Side-chain replacements in a minibinder against RsfS

The starting design is a 66-residue minibinder that lays two helices against its target, the bacterial ribosomal silencing factor RsfS.

Target sequence: MKNVKNTLNSKHMLSTISNLLSEHHAINITTIDVKQTTSFTDFMLICEGTSQRHIEALVDELIKSPLITVRNKSQNKCKDDLWMVVDCLDVVVHIMHKDARHHYQLEKLWEPI

Starting binder sequence: SRQVAERLAAIIEALGKVLGVFIDDVEDAAERSPEEAERLGRRVERAPREMGEIVKEKLRELLAAQ

This is the structural model for those sequences.
């Protein structure tokens, strides 16, 4: 079982990221605790942008924030502009167009049975 | 069935994209901190097994729902 202090730190980071995305009008922000399903992160945060430009702007806000640590800042492009993944260490952020979100249904991948 | 195959393909694509991001992160870390790259690499190394378990579980769910 992970250290309780580390879990509280990742929950604080999750709240910080969620607030930033909400302030910039991300839609349908959902979080999934994946600590029992995988070992490479603690939470997945999934939200929607309304357009390719909005999705890119949300990624830029995460990268620019002094409160958020983003791994590999120089690679903020992805092949599918409708779905960007941002590794914020203990939180992996998925910013998706509604069509990509419906197609992949990421929430169902990491939910316990 | 075709629905099961289509859903499984989407799952594999999604897991592959997430794995690709972490592999890129390991490569980037290796340029700056061998210790961080090794630590992250060990976590990412476990990812295919963890993802394989996800695929098996979701396939079972999809077949049971038919």
């Amino acid at each position: 079982m992970k250290n309780v202090k580390n879990t509280l730190n990742s929950k604080h980071m999750l709240s910080t990221i969620s607030n930033l995305l909400s302030e910039h009008h991300a839609i349908n922000i959902t979080t999934i605790d994946v600590k029992q399903t995988t070992s490479f992160t603690d939470f997945m945060l999934i939200c929607e942008g309304t357009s390719q430009r909005h999705i890119e702007a949300l990624v830029d806000e995460l990268i620019k924030s002094p409160l958020i640590t983003v791994r590999n800042k120089s690679q903020n492009k992805c092949k599918d502009d409708l779905w960007m993944v941002v590794d914020c260490l203990d939180v992996v952020v998925h910013i998706m167009h509604k069509d990509a979100r419906h197609h992949y249904q990421l929430e169902k991948l990491w939910e316990p049975i | 069935s075709r629905q099961v195959a289509e859903r499984l393909a989407a799952i594999i694509e999604a897991l592959g994209k997430v794995l690709g991001v972490f592999i890129d992160d390991v490569e980037d870390a290796a340029e700056r901190s061998p210790e961080e790259a090794e630590r992250l690499g060990r976590r990412v190394e476990r990812a295919p097994r963890e993802m394989g378990e996800i695929v098996k579980e979701k396939l079972r769910e999809l077949l049971a729902a038919q």

The binder's first helix runs from the target's H103, Y104 and Q105, past W83 and V85, to R71, N72 and D87. Its second helix follows the target's T37 to F40 loop and reaches I113. Nonpolar side chains from both helices gather around the target's F40, L109 and W110.

All structures and binding changes here come from a computational model that evaluates predicted interfaces, and none is measured. Each mutant is made from the best design so far, called the baseline, and is compared with it.

What happens with A10->Y, in the binder's first helix?

Result: The replacement is predicted to impair binding severely. Alanine rests against the target's H103, and tyrosine touches the same residue without finding another partner. The large ring may be hard to accommodate where a methyl group suffices, although the contacts alone do not explain the size of the loss. The starting design remains the baseline.

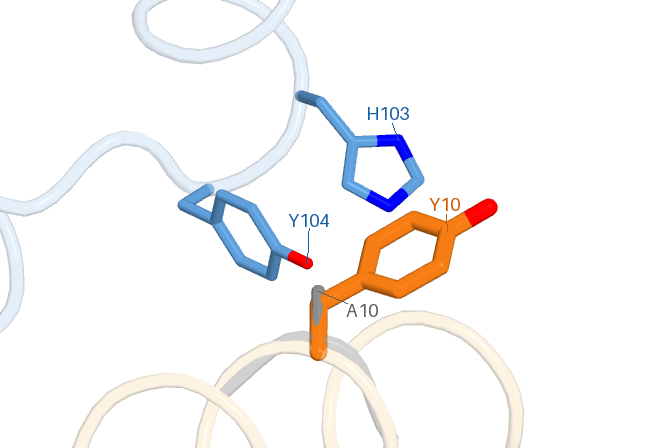
A10->Y beside the target's H103 and Y104, with the old side chain in gray, the new one in orange and target residues in blue. Here and below, any dashes link polar atoms that lie close in one sampled model; only those that persist from model to model count as bonds in the text.

How does E36->R, a charge reversal in the second helix, affect the complex?

Result: The predicted effect is about neutral, and glutamate stays. Its salt bridge with the target's R71 gives way to a glancing contact between the new arginine and the target's L89. The binder's D25 and D28 lose interactions with the target's N72, and its L40 leaves R71, but its R43 gains a salt bridge with the target's D87. These changes may offset one another.

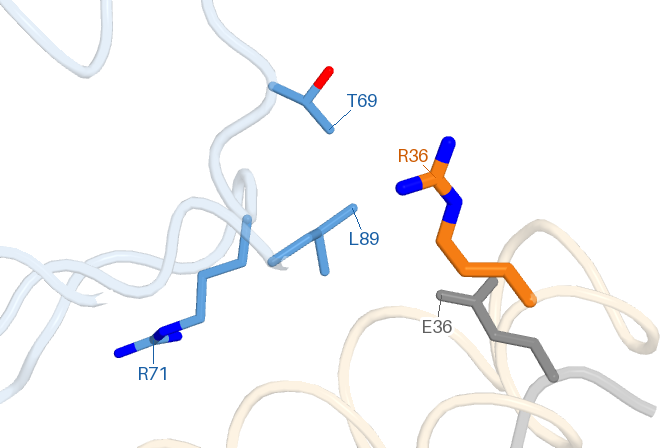
E36->R with the target's T69, R71 and L89.

What does D25->P do in the first helix?

Result: Predicted binding is essentially unchanged, so the baseline stands. Aspartate touches the target's R71 and D87 and hydrogen-bonds to N72, whereas proline makes no lasting contact. Neighboring interactions shift: the backbone of the binder's V21 gains a hydrogen bond to the target's R71, while the binder's E36 loses its salt bridge there. Aspartate may contribute little overall, perhaps because it sits near the like charge of D87.

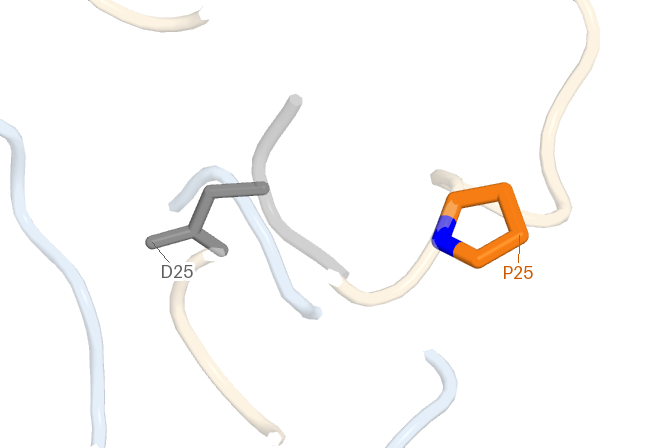
D25->P, with the old binder laid onto the new pose and no target residue close enough to draw.

Near the start of the first helix, what follows from R7->K?

Result: This replacement is computed to be unfavorable and is dropped. Arginine hydrogen-bonds to the backbone of the target's Y104 and lies along Q105, but lysine has no stable partner. Positive charge alone seems insufficient here. Arginine's longer reach and broad, hydrogen-donating guanidinium group probably suit the exposed backbone better.

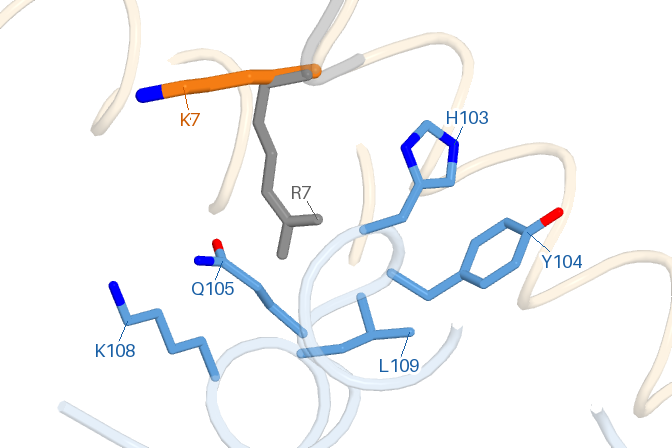
R7->K with the target's H103, Y104, Q105, K108 and L109.

What is the effect of D25->E, which lengthens an acidic side chain in the first helix?

Result: The replacement is predicted to improve binding. Glutamate lies against the target's R71, N72 and D87, giving up aspartate's hydrogen bond to N72 and remaining near the negative charge of D87. Elsewhere, the binder's R43 gains a salt bridge with D87 while losing a hydrogen bond to the backbone of the target's S39, and the binder's D28 moves from N72 to a hydrogen bond with the target's S74. The extra methylene may let this cluster of charges settle more comfortably. This mutant becomes the baseline.

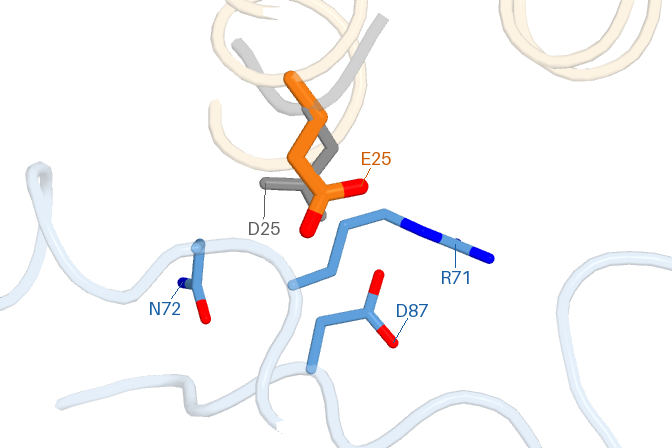
D25->E among the target's R71, N72 and D87.

One helical turn earlier, how does V21->W fare?

Result: It is predicted to destabilize the complex strongly, and valine is retained. Valine touches the target's N72 and V85, while tryptophan touches V85 and D87. The binder's K17 loses its hydrogen bond to the backbone of the target's W83 and its contact with V85, and the binder's E25 leaves the target's R71. Despite new contacts around the target's Y104 and Q105, the bulky ring appears to unsettle the helix where it crosses the target's strands.

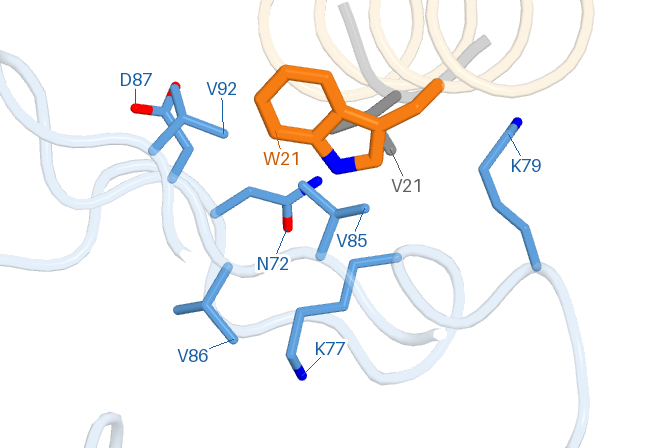
V21->W with nearby target residues including N72, V85, D87 and V92.

What comes of reversing a second-helix charge with R43->E?

Result: There is no appreciable predicted effect, and arginine stays. It touches the target's F40 and forms a salt bridge with D87, but also lies near the positive R71. Glutamate instead pairs with R71, and the binder's E25 gains a salt bridge to that residue too. With both charges available on the target, one set of ion pairs can apparently stand in for another.

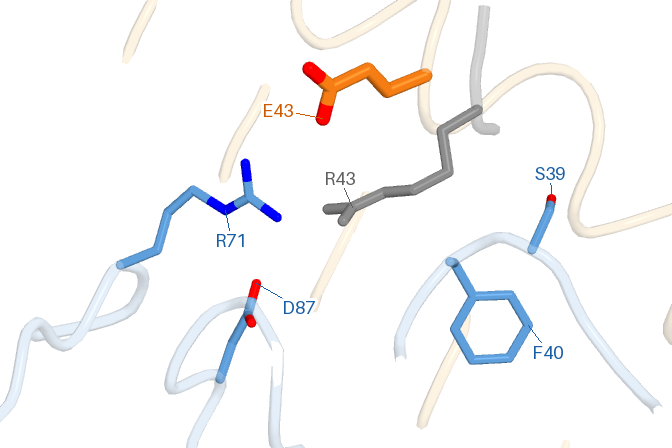
R43->E with the target's S39, F40, R71 and D87.

How does the interface respond to F22->L in the first helix?

Result: The predicted effect is positive. Both side chains nestle against the target's F40, so the clearer differences lie nearby. The binder's R43 now touches the target's L89, hydrogen-bonds to its backbone and is no longer close to the like charge of R71, while the binder's D28 loses its hydrogen bond to the target's S74. The smaller leucine may preserve the nonpolar contact while leaving R43 room for a better position. The baseline now carries both E25 and L22.

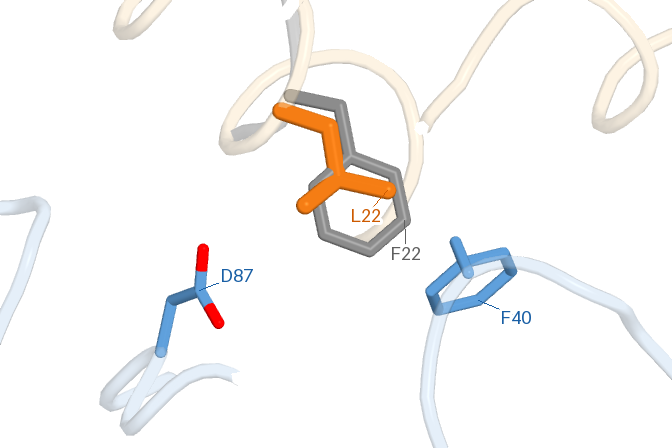
F22->L beside the target's F40 and D87.

What happens when K17->R exchanges one basic residue for another in the first helix?

Result: The replacement is computed to be roughly neutral and is not adopted. Like lysine, arginine forms a salt bridge with the target's D81, rests against W83 and hydrogen-bonds to its backbone. Contact with the target's V85 lapses, as does that between the binder's E57 and the target's I113. Either long, positive side chain seems able to supply the main interactions.

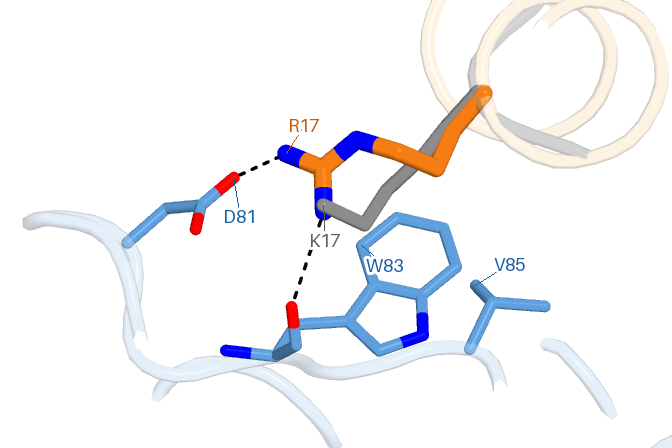
K17->R with the target's D81, W83 and V85.

Late in the second helix, what does E57->I do?

Result: Predicted stability stays about the same, as does the baseline. Glutamate and isoleucine both lean against I113, the target's last residue. A more hydrophobic partner brings no evident benefit, perhaps because this contact lies at the edge of the interface.

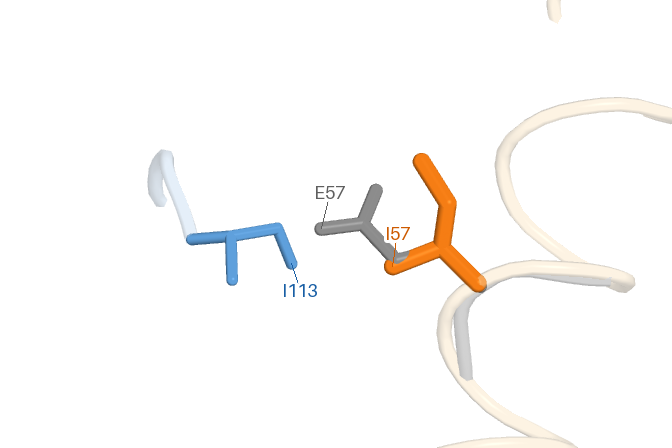
E57->I next to the target's I113.

What is the outcome of E25->Y in the first helix?

Result: The predicted effect is strongly negative, so glutamate remains. It spans the target's R71, N72 and D87, whereas tyrosine reaches only R71. Farther away, the binder's E61 loses touch with the target's I113. A large, uncharged ring probably fits this polar cluster poorly.

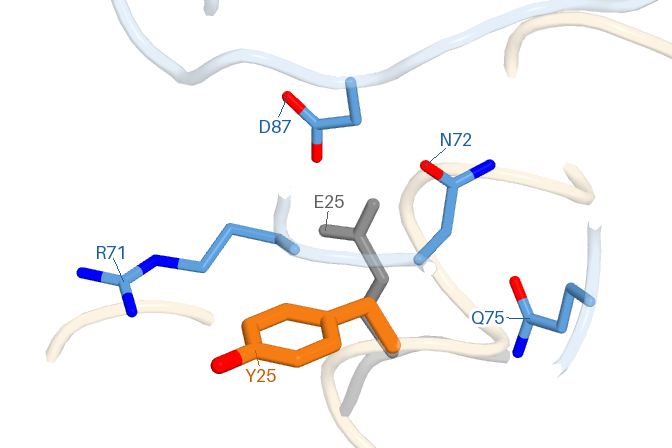
E25->Y with the target's R71, N72, Q75 and D87.

With L22 in the binder, how does E25->D compare?

Result: Restoring aspartate is predicted to impair binding, and the baseline keeps glutamate. Aspartate touches the target's R71 and D87 and recovers its hydrogen bond to N72, but the salt bridge between the binder's R43 and D87 disappears. That bridge appears when this side chain is lengthened and goes when it is shortened, suggesting that glutamate helps partly through its neighbor.

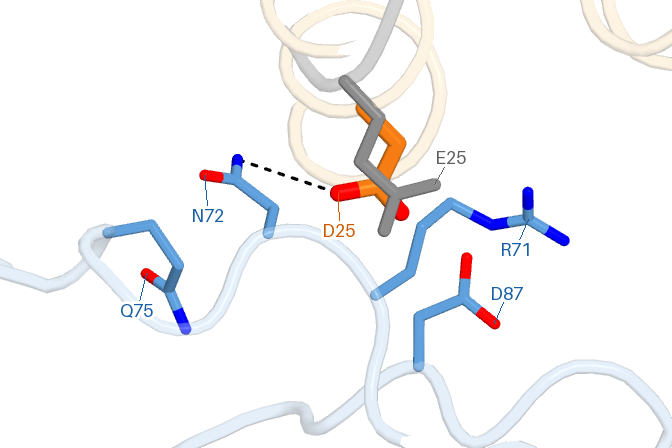
E25->D with the target's R71, N72, Q75 and D87.

In the second helix, what follows from R43->L?

Result: The replacement is computed to be highly unfavorable and is discarded. In this baseline, arginine touches the target's F40 and L89, hydrogen-bonds to the backbone of both and pairs with D87. Leucine keeps only the nonpolar contact with F40. The binder's E25 gains a salt bridge with the target's R71 and its D28 a hydrogen bond to N72, apparently without making up the loss. Unlike the glutamate tolerated earlier, leucine cannot form an ion pair of its own.

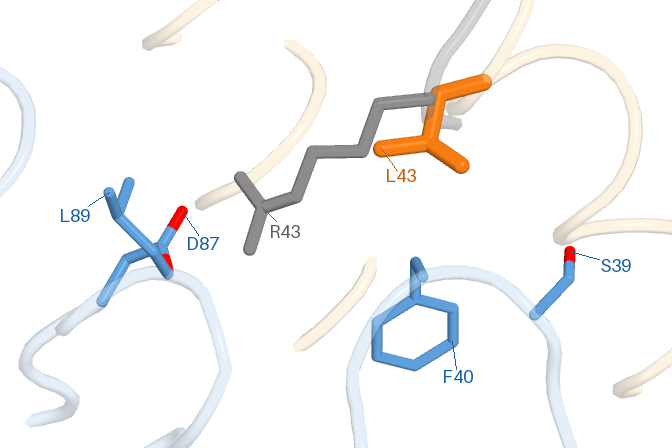
R43->L with the target's S39, F40, D87 and L89.

What does R7->A do at the start of the first helix?

Result: It is predicted to destabilize the complex greatly, so arginine stays. Arginine here hydrogen-bonds to the backbone of the target's Y104 and Q105 and lies against Q105. Alanine is too short to maintain any contact. Together with the lysine mutant, this suggests that the guanidinium group anchors this end of the helix.

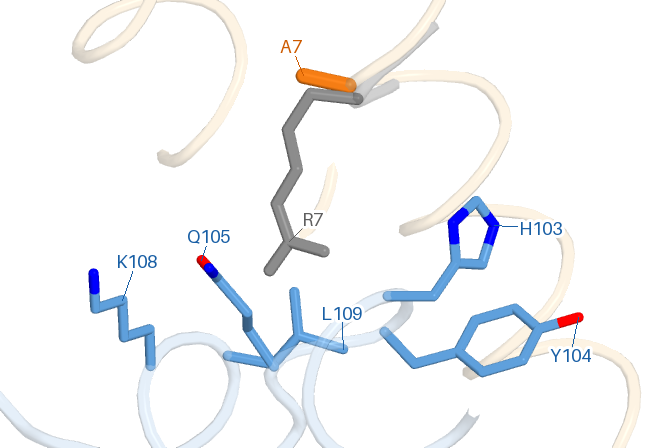
R7->A with the target's H103, Y104, Q105, K108 and L109.

How does a charge reversal in the first helix, E25->K, turn out?

Result: The predicted effect is severely negative, and the baseline is unchanged. Glutamate sits against the target's R71, N72 and D87, but the lysine mutant cannot be placed reliably on the target, so its contacts are unknown. Although lysine might seem a natural partner for D87, it would also add positive charge near the target's R71 and the binder's R43, which may account for the loss.

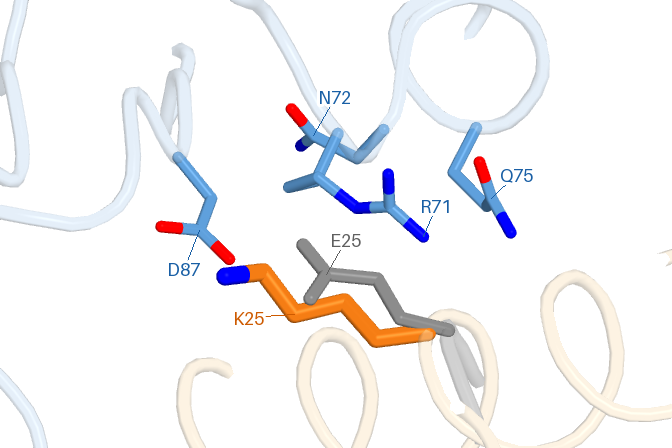
E25->K laid onto the baseline's pose, with the target's R71, N72, Q75 and D87.

In the loop joining the binder's helices, what is the effect of S33->D?

Result: The replacement is predicted to leave binding much as it is, and serine is kept. Neither side chain makes sustained contact with the target, which probably explains why the added charge matters so little.

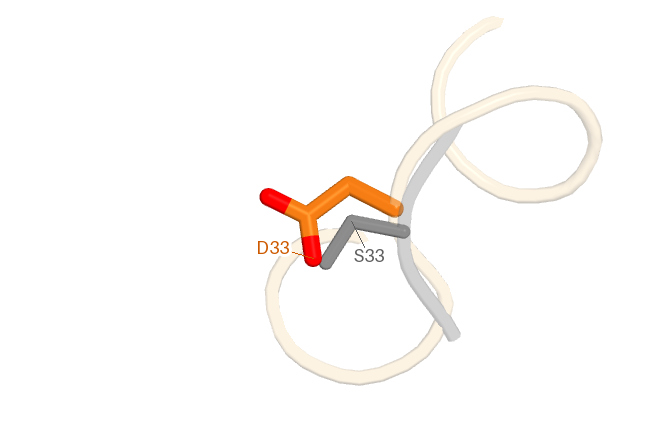
S33->D, with no target residue close enough to draw.

How does M51->W fare in the second helix?

Result: The replacement is predicted to destabilize the complex and is not carried forward. Methionine lies against the target's F40. Tryptophan keeps that contact, reaches W110 and hydrogen-bonds to T38, but the binder's A47 parts from F40 and its E61 from the target's I113. The rigid ring may gain its new partners at the expense of the fit along the helix.

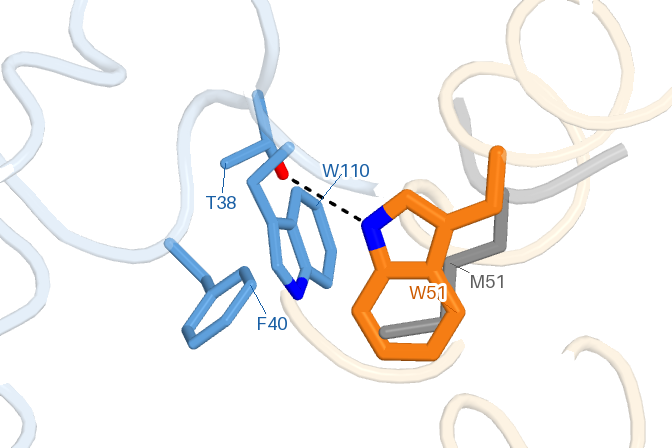
M51->W among the target's T38, F40 and W110.

What comes of E13->R in the first helix?

Result: The computed effect is negligible, leaving the baseline in place. Glutamate hydrogen-bonds to the target's Y104, which arginine only grazes. The binder's A10 picks up contact with Y104, while its R7 loses the hydrogen bond to the backbone of the target's Q105. The bond made by glutamate seems dispensable.

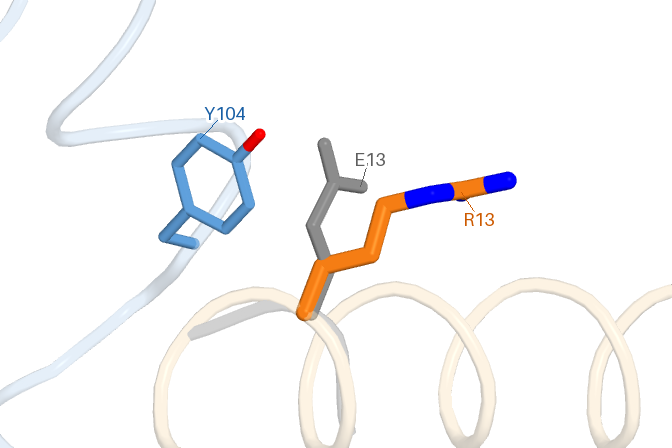
E13->R beside the target's Y104.

What happens with R43->Y in the second helix?

Result: This replacement is predicted to impair binding sharply and is not kept. The model finds no dependable binding arrangement for the mutant, so tyrosine's contacts cannot be described. It presumably cannot reproduce arginine's salt bridge with the target's D87 and backbone hydrogen bonds to F40 and L89. As with leucine, an uncharged side chain appears ill suited to this site.

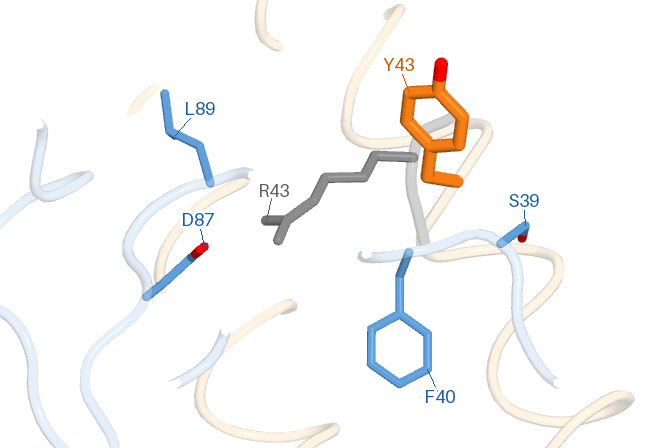
R43->Y with the target's S39, F40, D87 and L89.

The best design overall carries D25->E and F22->L. Its interface is modelled with confidence, and it is predicted to bind much better than the starting design.

Final binder sequence: SRQVAERLAAIIEALGKVLGVLIDEVEDAAERSPEEAERLGRRVERAPREMGEIVKEKLRELLAAQ

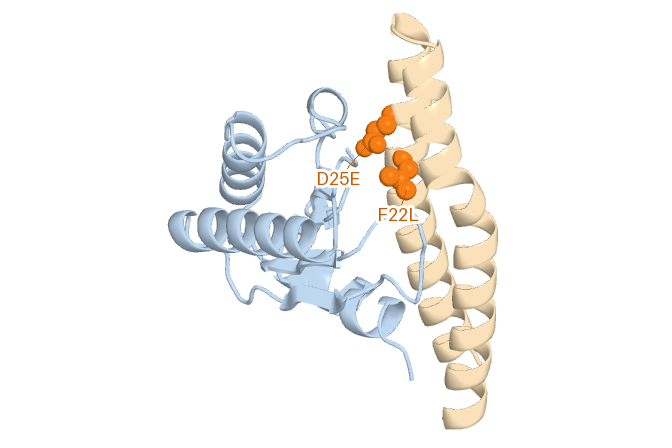
The whole final complex, with the target in pale blue, the binder in pale orange and the side chains that differ from the start as orange spheres.

For this target, the predictions favor a closely fitted nonpolar center supported by specific polar contacts. The binder's V18, L22, A47 and M51 surround the target's F40, while its I11, L15 and I54 cover the target's L109 and W110, though most of these positions are not varied here. Modest size is favored where it is tested: on the binder, leucine does better than phenylalanine at 22, and large aromatic rings are best avoided in place of A10, V21 and M51.

Among the binder's polar positions, the predictions favor arginine at 7, where it reaches the backbone of the target's Y104 and Q105, over lysine or alanine. At 25, facing the target's R71, N72 and D87, they favor glutamate over aspartate and strongly over tyrosine or lysine. Position 43 appears to need a charged side chain: arginine pairs with the target's D87, glutamate is tolerated when tested alongside the binder's F22, and leucine and tyrosine are strongly disfavored alongside L22. Either lysine or arginine serves at 17, by the target's D81 and W83. Binder positions 13, 33, 36 and 57 accept the replacements tried with little predicted change, so the greatest care belongs at 7, 25 and 43 and in keeping bulky rings out of the close-fitting sites.